Side-chain substitutions in a minibinder against a phage tail protein

The site on this phage tail protein poses a problem of mixed chemistry. Its helices, strands and loops set nonpolar side chains among charged groups, small polar residues and exposed backbone. A binder must cover the nonpolar surface while compensating any polar group that it separates from water.

The target sequence, which may be one domain of the protein, is: MELKQVDYPRGNEKVIAGHKLVFAPLPLGAIEKYQDQLSSASVPITTIIDVAHISLKRNYPDIQREFIADEILDMANMEEVLGLIINSSGLTHNGEKTGEQSGE

The starting design, a helical minibinder of 81 residues, is: SNLSLEELKQLIQELIQEIEQLLKQLNAEILERRLQAIKKAYEKAKTPGEAAEVLMNAQMFRGLVEEVVEQQRKQQAAQNQ

Structure prediction before any mutation:
């Protein structure tokens, strides 16, 4: 599949399943919708595909959910991809010394 | 191999402690909430099958947290150049 990328892609870039992909930050609406599933002990596979689609569609407007489900994600890479999206979305902050007891 | 419920719960406990240490490097409420969900599932596990599922989920979550920590490290190194 040939993926047309926007002019100014945002987010973390990584090669996944042989594709060089830039994972955009999730919009706040997606965070609101999926926050509970993303916080569960076992994140549903459906949620991972949905979140990846929302992220990638911001940089690749024509990308299909089916392409992500069938060609990009698998059991070996899905948690890595989720980690890239969470980090790109600013849902993590560097645990610098001020965020915990003085640098132990 | 056929691990007992208690052996599985010991492995999960060790993994939870490792994830807690990794999460200290991050300020990530969503990941902390997921850790708490895993701890709850660990406490509720009453069969080897339930415990094996919790172990698998904790192992997958550790992988995610390690990736997030590594990405944060790379972003910080790039900023310092």
């Amino acid at each position: 599949m040939e993926l047309k990328q926007v002019d100014y892609p945002r987010g973390n870039e990584k090669v996944i399943a042989g594709h060089k992909l830039v994972f955009a930050p999730l919009p706040l609406g997606a965070i609101e919708k999926y926050q509970d599933q993303l916080s569960s002990a076992s994140v549903p596979i459906t949620t991972i595909i949905d979140v990846a689609h929302i992220s990638l569609k911001r940089n690749y407007p024509d990308i299909q959910r089916e392409f992500i489900a069938d060609e990009i994600l698998d059991m070996a890479n899905m948690e890595e991809v989720l980690g890239l999206i969470i980090n790109s979305s600013g849902l993590t902050h560097n645990g610098e010394k001020t965020g915990e007891q003085s640098g132990e | 191999s056929n691990l007992s419920l208690e052996e599985l719960k010991q492995l999960i406990q060790e993994l939870i402690q490792e994830i807690e240490q990794l999460l200290k490097q991050l300020n990530a409420e969503i990941l902390e909430r997921r850790l708490q969900a895993i701890k709850k599932a660990y406490e509720k596990a009453k069969t080897p099958g339930e415990a094996a599922e919790v172990l698998m989920n904790a192992q997958m979550f550790r992988g995610l947290v390690e990736e997030v920590v590594e990405q944060q490290r790379k972003q910080q190194a790039a900023q310092n150049q």

All structures and binding effects described here are computed, and only experiment could confirm them. Each variant carries one substitution in the binder and is compared with the incumbent, the best design up to that point.

1. It is methionine in place of Ala37 that comes first: predicted binding worsens. On the binder's second helix, alanine rests against target Ser40 and Ala41, and methionine reaches only the same residues. The longer, more flexible chain probably costs more to accommodate while finding no new partner. Alanine stays.

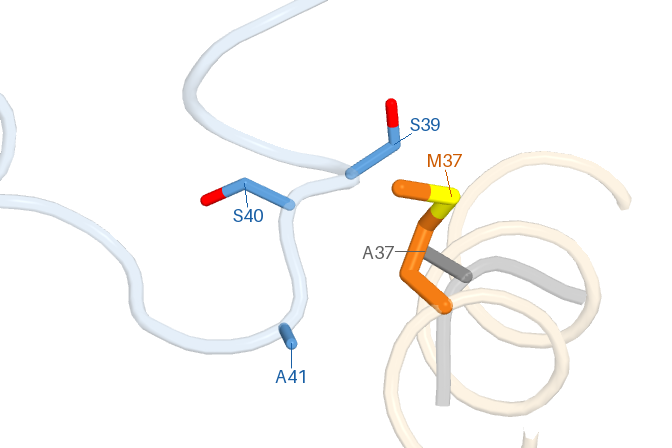
Methionine in place of Ala37 beside target Ser39, Ser40 and Ala41, with the old side chain gray, the new one orange and the target blue. Only one of the repeated predictions is pictured each time, with dashes for its possible hydrogen bonds; a bond that most other predictions lack is treated as absent in the text.

2. Swapping in glutamate in place of Gln72 is predicted to give a much stronger binder. Either side chain, on the third helix, hydrogen-bonds to target Asn87 and Thr92. Glutamate also lies against target His93, and binder Gln75 gains a hydrogen bond to target Asn87. A carboxylate is a stronger acceptor than an amide, which may explain so large an effect from so similar a shape. This variant becomes the incumbent.

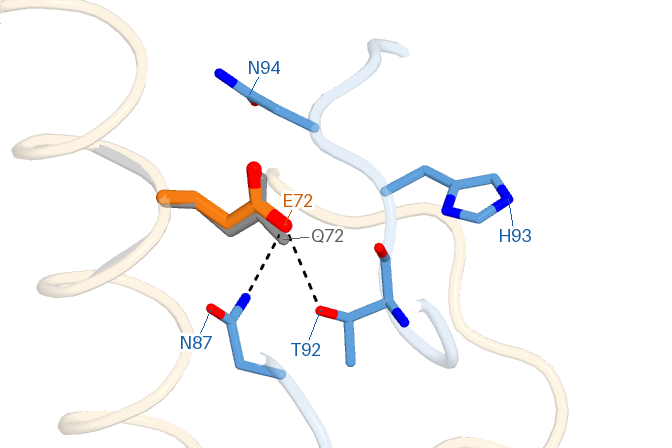
Glutamate in place of Gln72, with target Asn87, Thr92, His93 and Asn94.

3. The verdict on threonine in place of Gly63 is that predicted binding improves. Glycine makes no lasting contact from the third helix, whereas threonine reaches target Glu79 and Glu80. The added packing may be responsible, as may the removal of a flexible glycine from a helix. Thr63 is carried forward with Glu72.

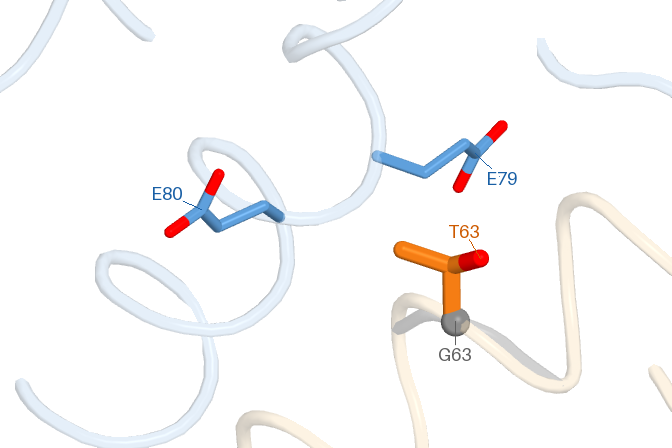
Threonine in place of Gly63, with target Glu79 and Glu80.

4. It is valine in place of Leu64 that is examined here: modelled binding worsens. From the third helix, leucine covers Glu79, Leu82 and Gly83 on a target helix. Valine loses the glycine, although binder Glu67 now touches it. Glycine leaves a hollow in a helical surface, and the longer leucine seems better able to fill it. Leucine is retained.

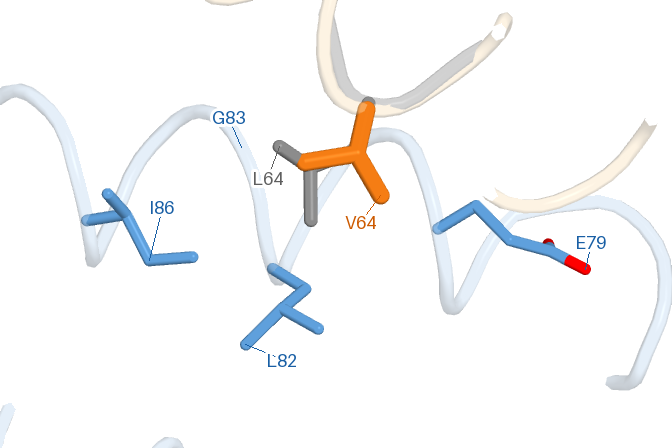
Valine in place of Leu64, with target Glu79, Leu82, Gly83 and Ile86.

5. Putting aspartate in place of Glu67 is expected to leave a weaker binder. This third-helix glutamate forms a salt bridge with target Lys14 and lies against target Leu84 and Glu80, despite the latter's like charge. Aspartate only grazes that acid, and binder Leu31, Thr63 and Gln71 also lose contacts. The charge is unchanged, so the likely shortfall is reach, aspartate being one methylene shorter. Glutamate stays.

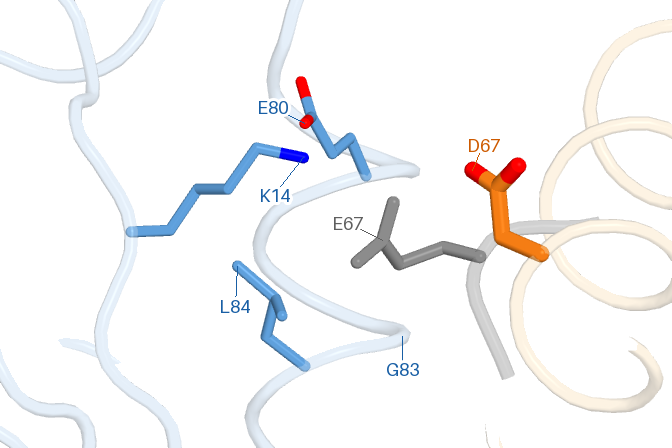
Aspartate in place of Glu67, with target Lys14, Glu80, Gly83 and Leu84.

6. For arginine in place of Lys24, the computed verdict is that binding holds about steady. Lysine, on the first helix, has no persistent target partner, and arginine merely brushes target Gly95. A salt bridge appears between binder Glu32 and target Lys97 without evident benefit, perhaps because water competes well for surface charges. The incumbent stands.

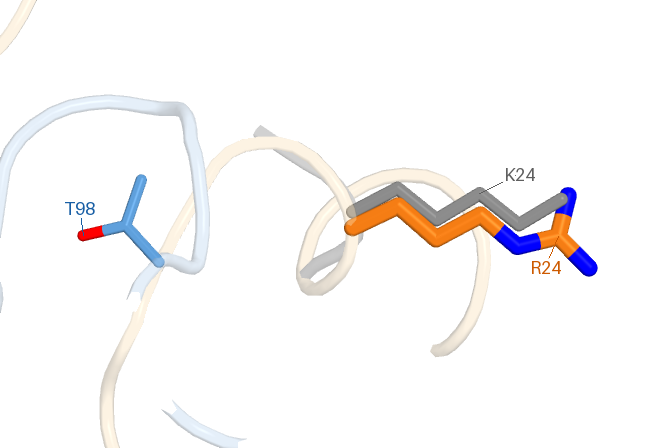
Arginine in place of Lys24, with target Thr98.

7. It is histidine in place of Glu72 whose effect is considered now: predicted binding worsens. In the current incumbent's model, glutamate hydrogen-bonds to target Asn87 and touches target Asn94. Histidine lies along target Thr92, His93 and Asn94, hydrogen-bonding to the last, but gives up the bond to Asn87. Broader contact with the loop apparently does not replace what the carboxylate provides, and glutamate remains.

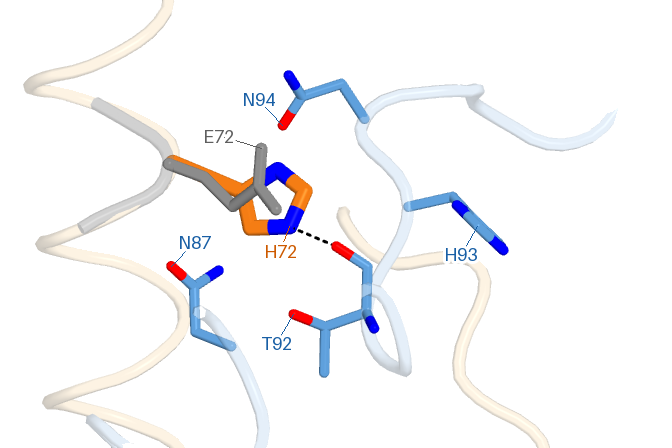
Histidine in place of Glu72, with target Asn87, Thr92, His93 and Asn94.

8. Swapping in glutamine in place of Glu72 is predicted to leave a much weaker binder. The amide still touches target Asn94, but hydrogen-bonds to the backbone of target His93 instead of to Asn87. This reversal of variant 2 again suggests a preference for a charged acceptor, and it is not kept.

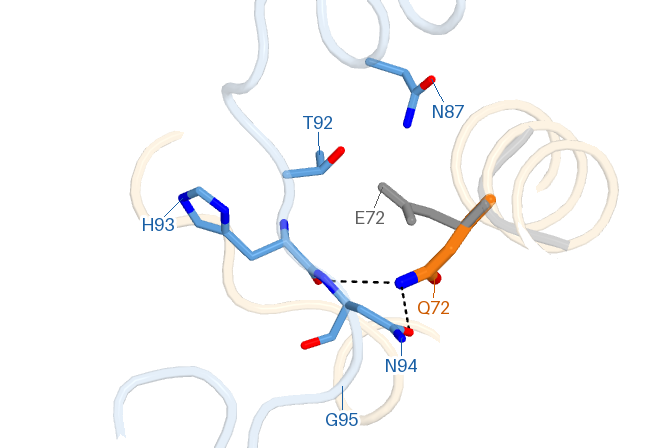
Glutamine in place of Glu72, with target Asn87 and Thr92 through Gly95.

9. The verdict on phenylalanine in place of Leu23 is a large loss in predicted binding. Neither residue makes steady contact with the target from this first-helix position, yet binder Ile30 parts from target Leu91, and binder Ala37 from target Ser40. The bulky ring may disturb the binder's own packing and so shift its second helix. Leucine stays.

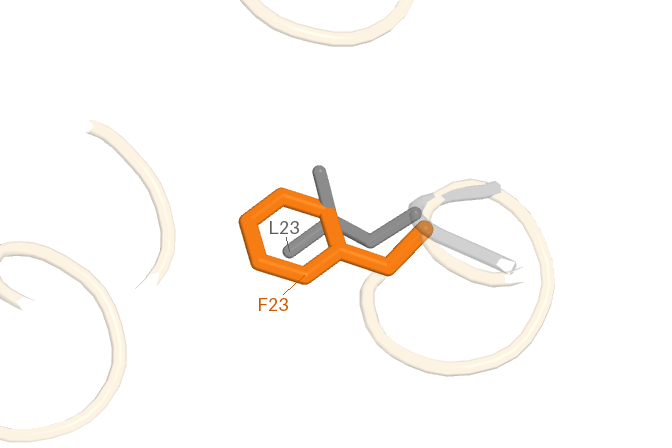
Phenylalanine in place of Leu23, with no target residue near enough to draw.

10. It is serine in place of Ala28 that is examined here: computed binding improves. Both residues sit against target Thr92 from the loop between the binder's first two helices, and serine adds a hydrogen bond to the backbone of target Leu91. Elsewhere, binder Asn57 gains contact with target Ala41, while binder Arg33 loses a hydrogen bond to target Ser39. The hydroxyl plausibly helps by satisfying exposed backbone with little added bulk. Ser28 joins the incumbent.

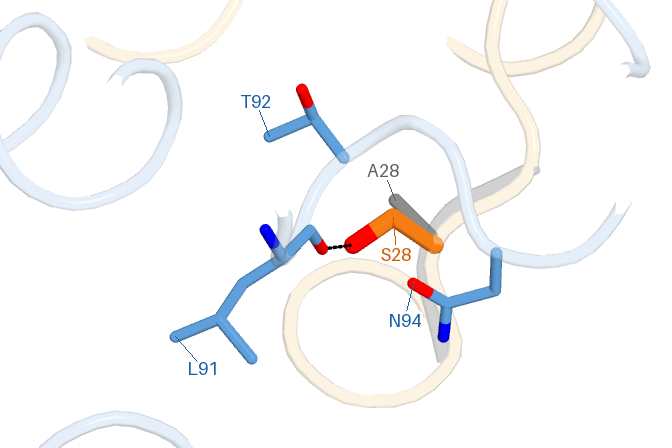
Serine in place of Ala28, with target Leu91, Thr92 and Asn94.

11. Putting aspartate in place of Gln25 is expected to leave about as good a binder. Glutamine, on the first helix, has no regular target contact. The variant's backbone hydrogen-bonds here to that of target Gly95, and binder Leu64 gains contact with target Ile86. These additions do not explain the unchanged result. Glutamine is retained.

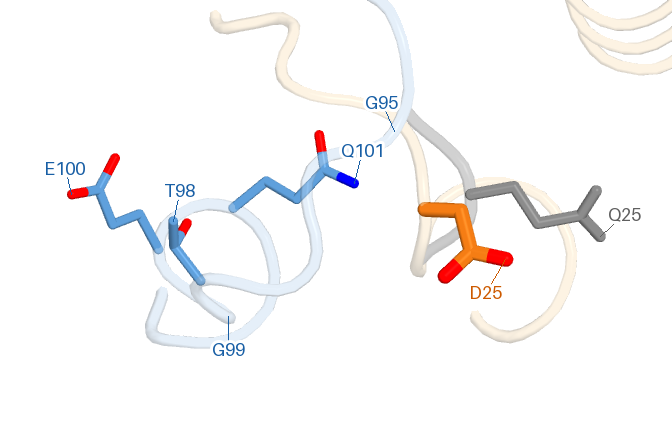
Aspartate in place of Gln25, with target Gly95 and Thr98 through Gln101.

12. For histidine in place of Met60, the verdict is little change in predicted binding. Thioether and ring alike rest on target Glu79 from the third helix, which suggests that the position tolerates different chemistry at similar size. The incumbent keeps methionine.

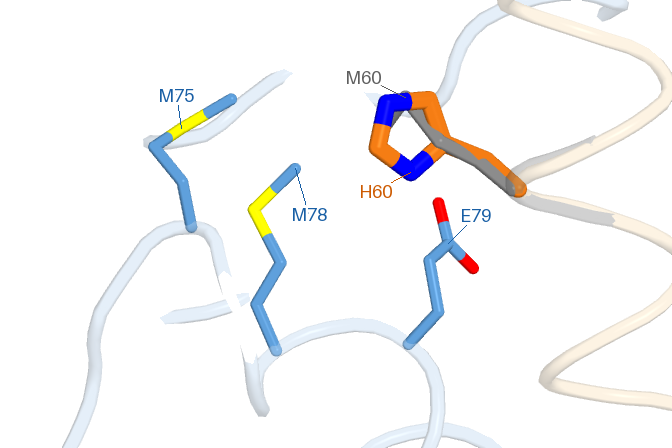
Histidine in place of Met60, with target Met75, Met78 and Glu79.

13. It is phenylalanine in place of Arg34 whose effect is considered now: predicted binding worsens greatly. From the second helix, arginine lies against target Ser39 and Val43, hydrogen-bonds to the backbone of target Ser40 and forms a salt bridge with target Glu79. Phenylalanine offers neither a charge nor a side-chain donor, which probably accounts for the loss. The variant cannot be placed reliably on the target, so its contacts are unknown. Arginine stays.

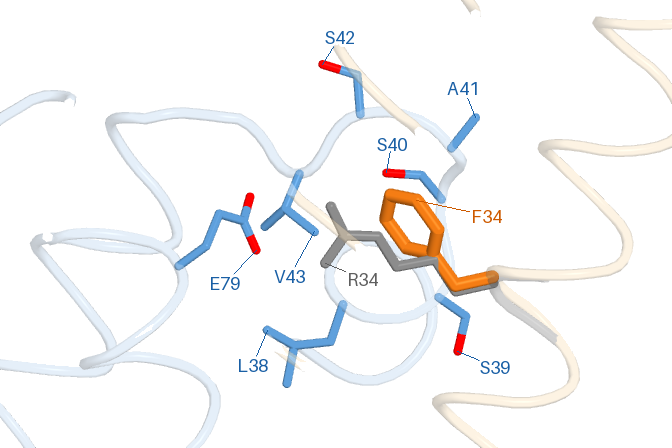
Phenylalanine in place of Arg34, overlaid on the incumbent's pose, with target Leu38 through Val43 and Glu79.

14. Swapping in leucine in place of Arg34 is predicted to give a far weaker binder. Again no trustworthy bound arrangement emerges. Since a smaller nonpolar residue also fails, the loss of arginine's reach and polar interactions is a likelier cause than the bulk of a ring. The incumbent stands.

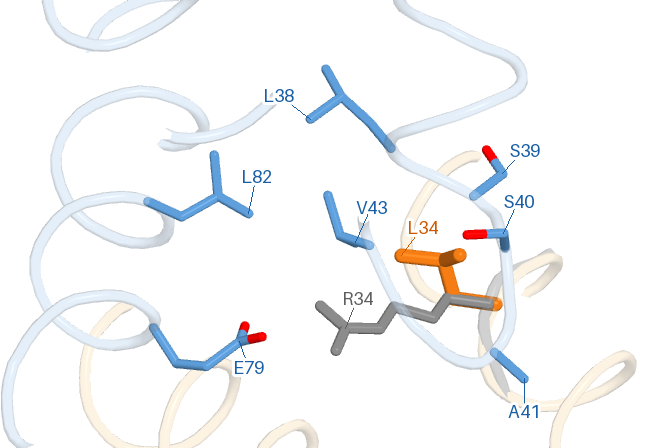
Leucine in place of Arg34, overlaid on the incumbent's pose, with target residues including Ser39, Ser40, Val43 and Glu79.

15. The verdict on glutamine in place of Glu72, now with Ser28 present, is that modelled binding worsens. Glutamine keeps the hydrogen bonds to target Asn87 and Thr92 and adds contact with target His93. However, binder Gln75 loses its bond to target Asn87, and binder Gln71 leaves target Asn12. The penalty is smaller than in variant 8, but suggests that the strength of the bonds and their surrounding network matter even when the partners persist. Glutamate remains.

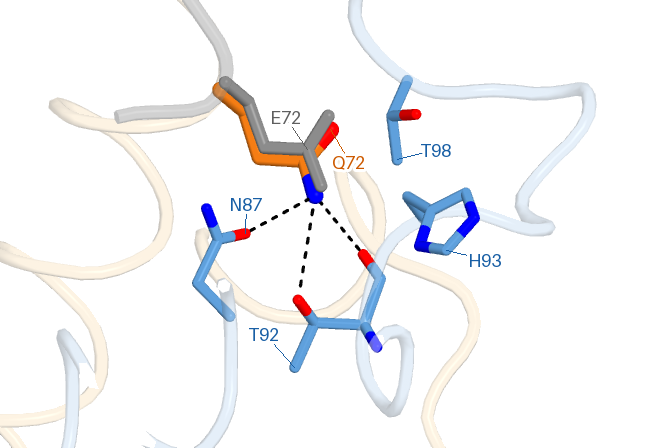
Glutamine in place of Glu72, with target Asn87, Thr92, His93 and Thr98.

16. It is glutamine in place of Arg33 that is examined here: predicted binding roughly holds. This second-helix arginine pairs with target Asp36 and touches target Ser39, whereas glutamine only skims target Gln35 and Ser39. Binder Asn27 exchanges its hydrogen bond with target His93 for one with Gly95, binder Glu29 gains a backbone hydrogen bond to target Asn94, and binder Ile30 leaves target Leu91. Either these changes offset one another or the salt bridge contributes little. The substitution is not carried forward.

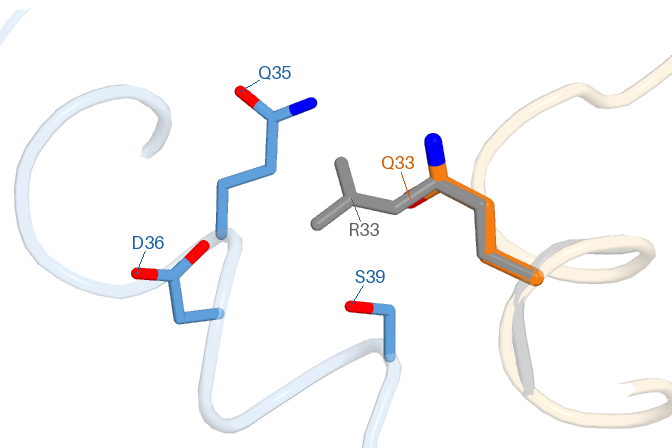
Glutamine in place of Arg33, with target Gln35, Asp36 and Ser39.

The best design overall carries Ser28, Thr63 and Glu72. Its interface is modelled with confidence, and it is predicted to bind far better than the starting design.

Its sequence is: SNLSLEELKQLIQELIQEIEQLLKQLNSEILERRLQAIKKAYEKAKTPGEAAEVLMNAQMFRTLVEEVVEQERKQQAAQNQ

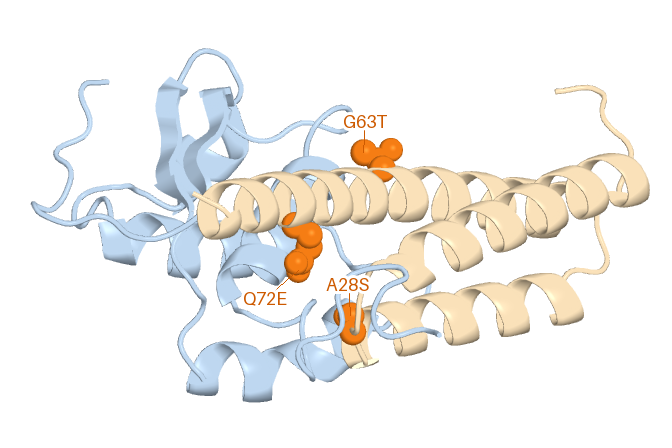
The whole final complex, with the target pale blue, the binder pale orange and the substituted Ser28, Thr63 and Glu72 as orange spheres.

The predictions favor, above all, two charged residues on the binder: an arginine at 34 that links target Glu79 to the Ser40 backbone, and a glutamate at 72 that accepts hydrogen bonds around target Asn87. They also favor enough length at binder positions 64 and 67, with leucine covering target Gly83 and glutamate reaching target Lys14. Compact residues suit other contacts: serine at 28 for the target's loop backbone, alanine at 37, and threonine rather than glycine at 63. Binder positions 24, 25, 33 and 60 tolerate the one alternative tried at each. The predictions weigh against nonpolar replacements at 34, glutamine or histidine at 72, shorter side chains at 64 and 67, and added bulk at 37 or even at 23, which makes no steady contact with the target.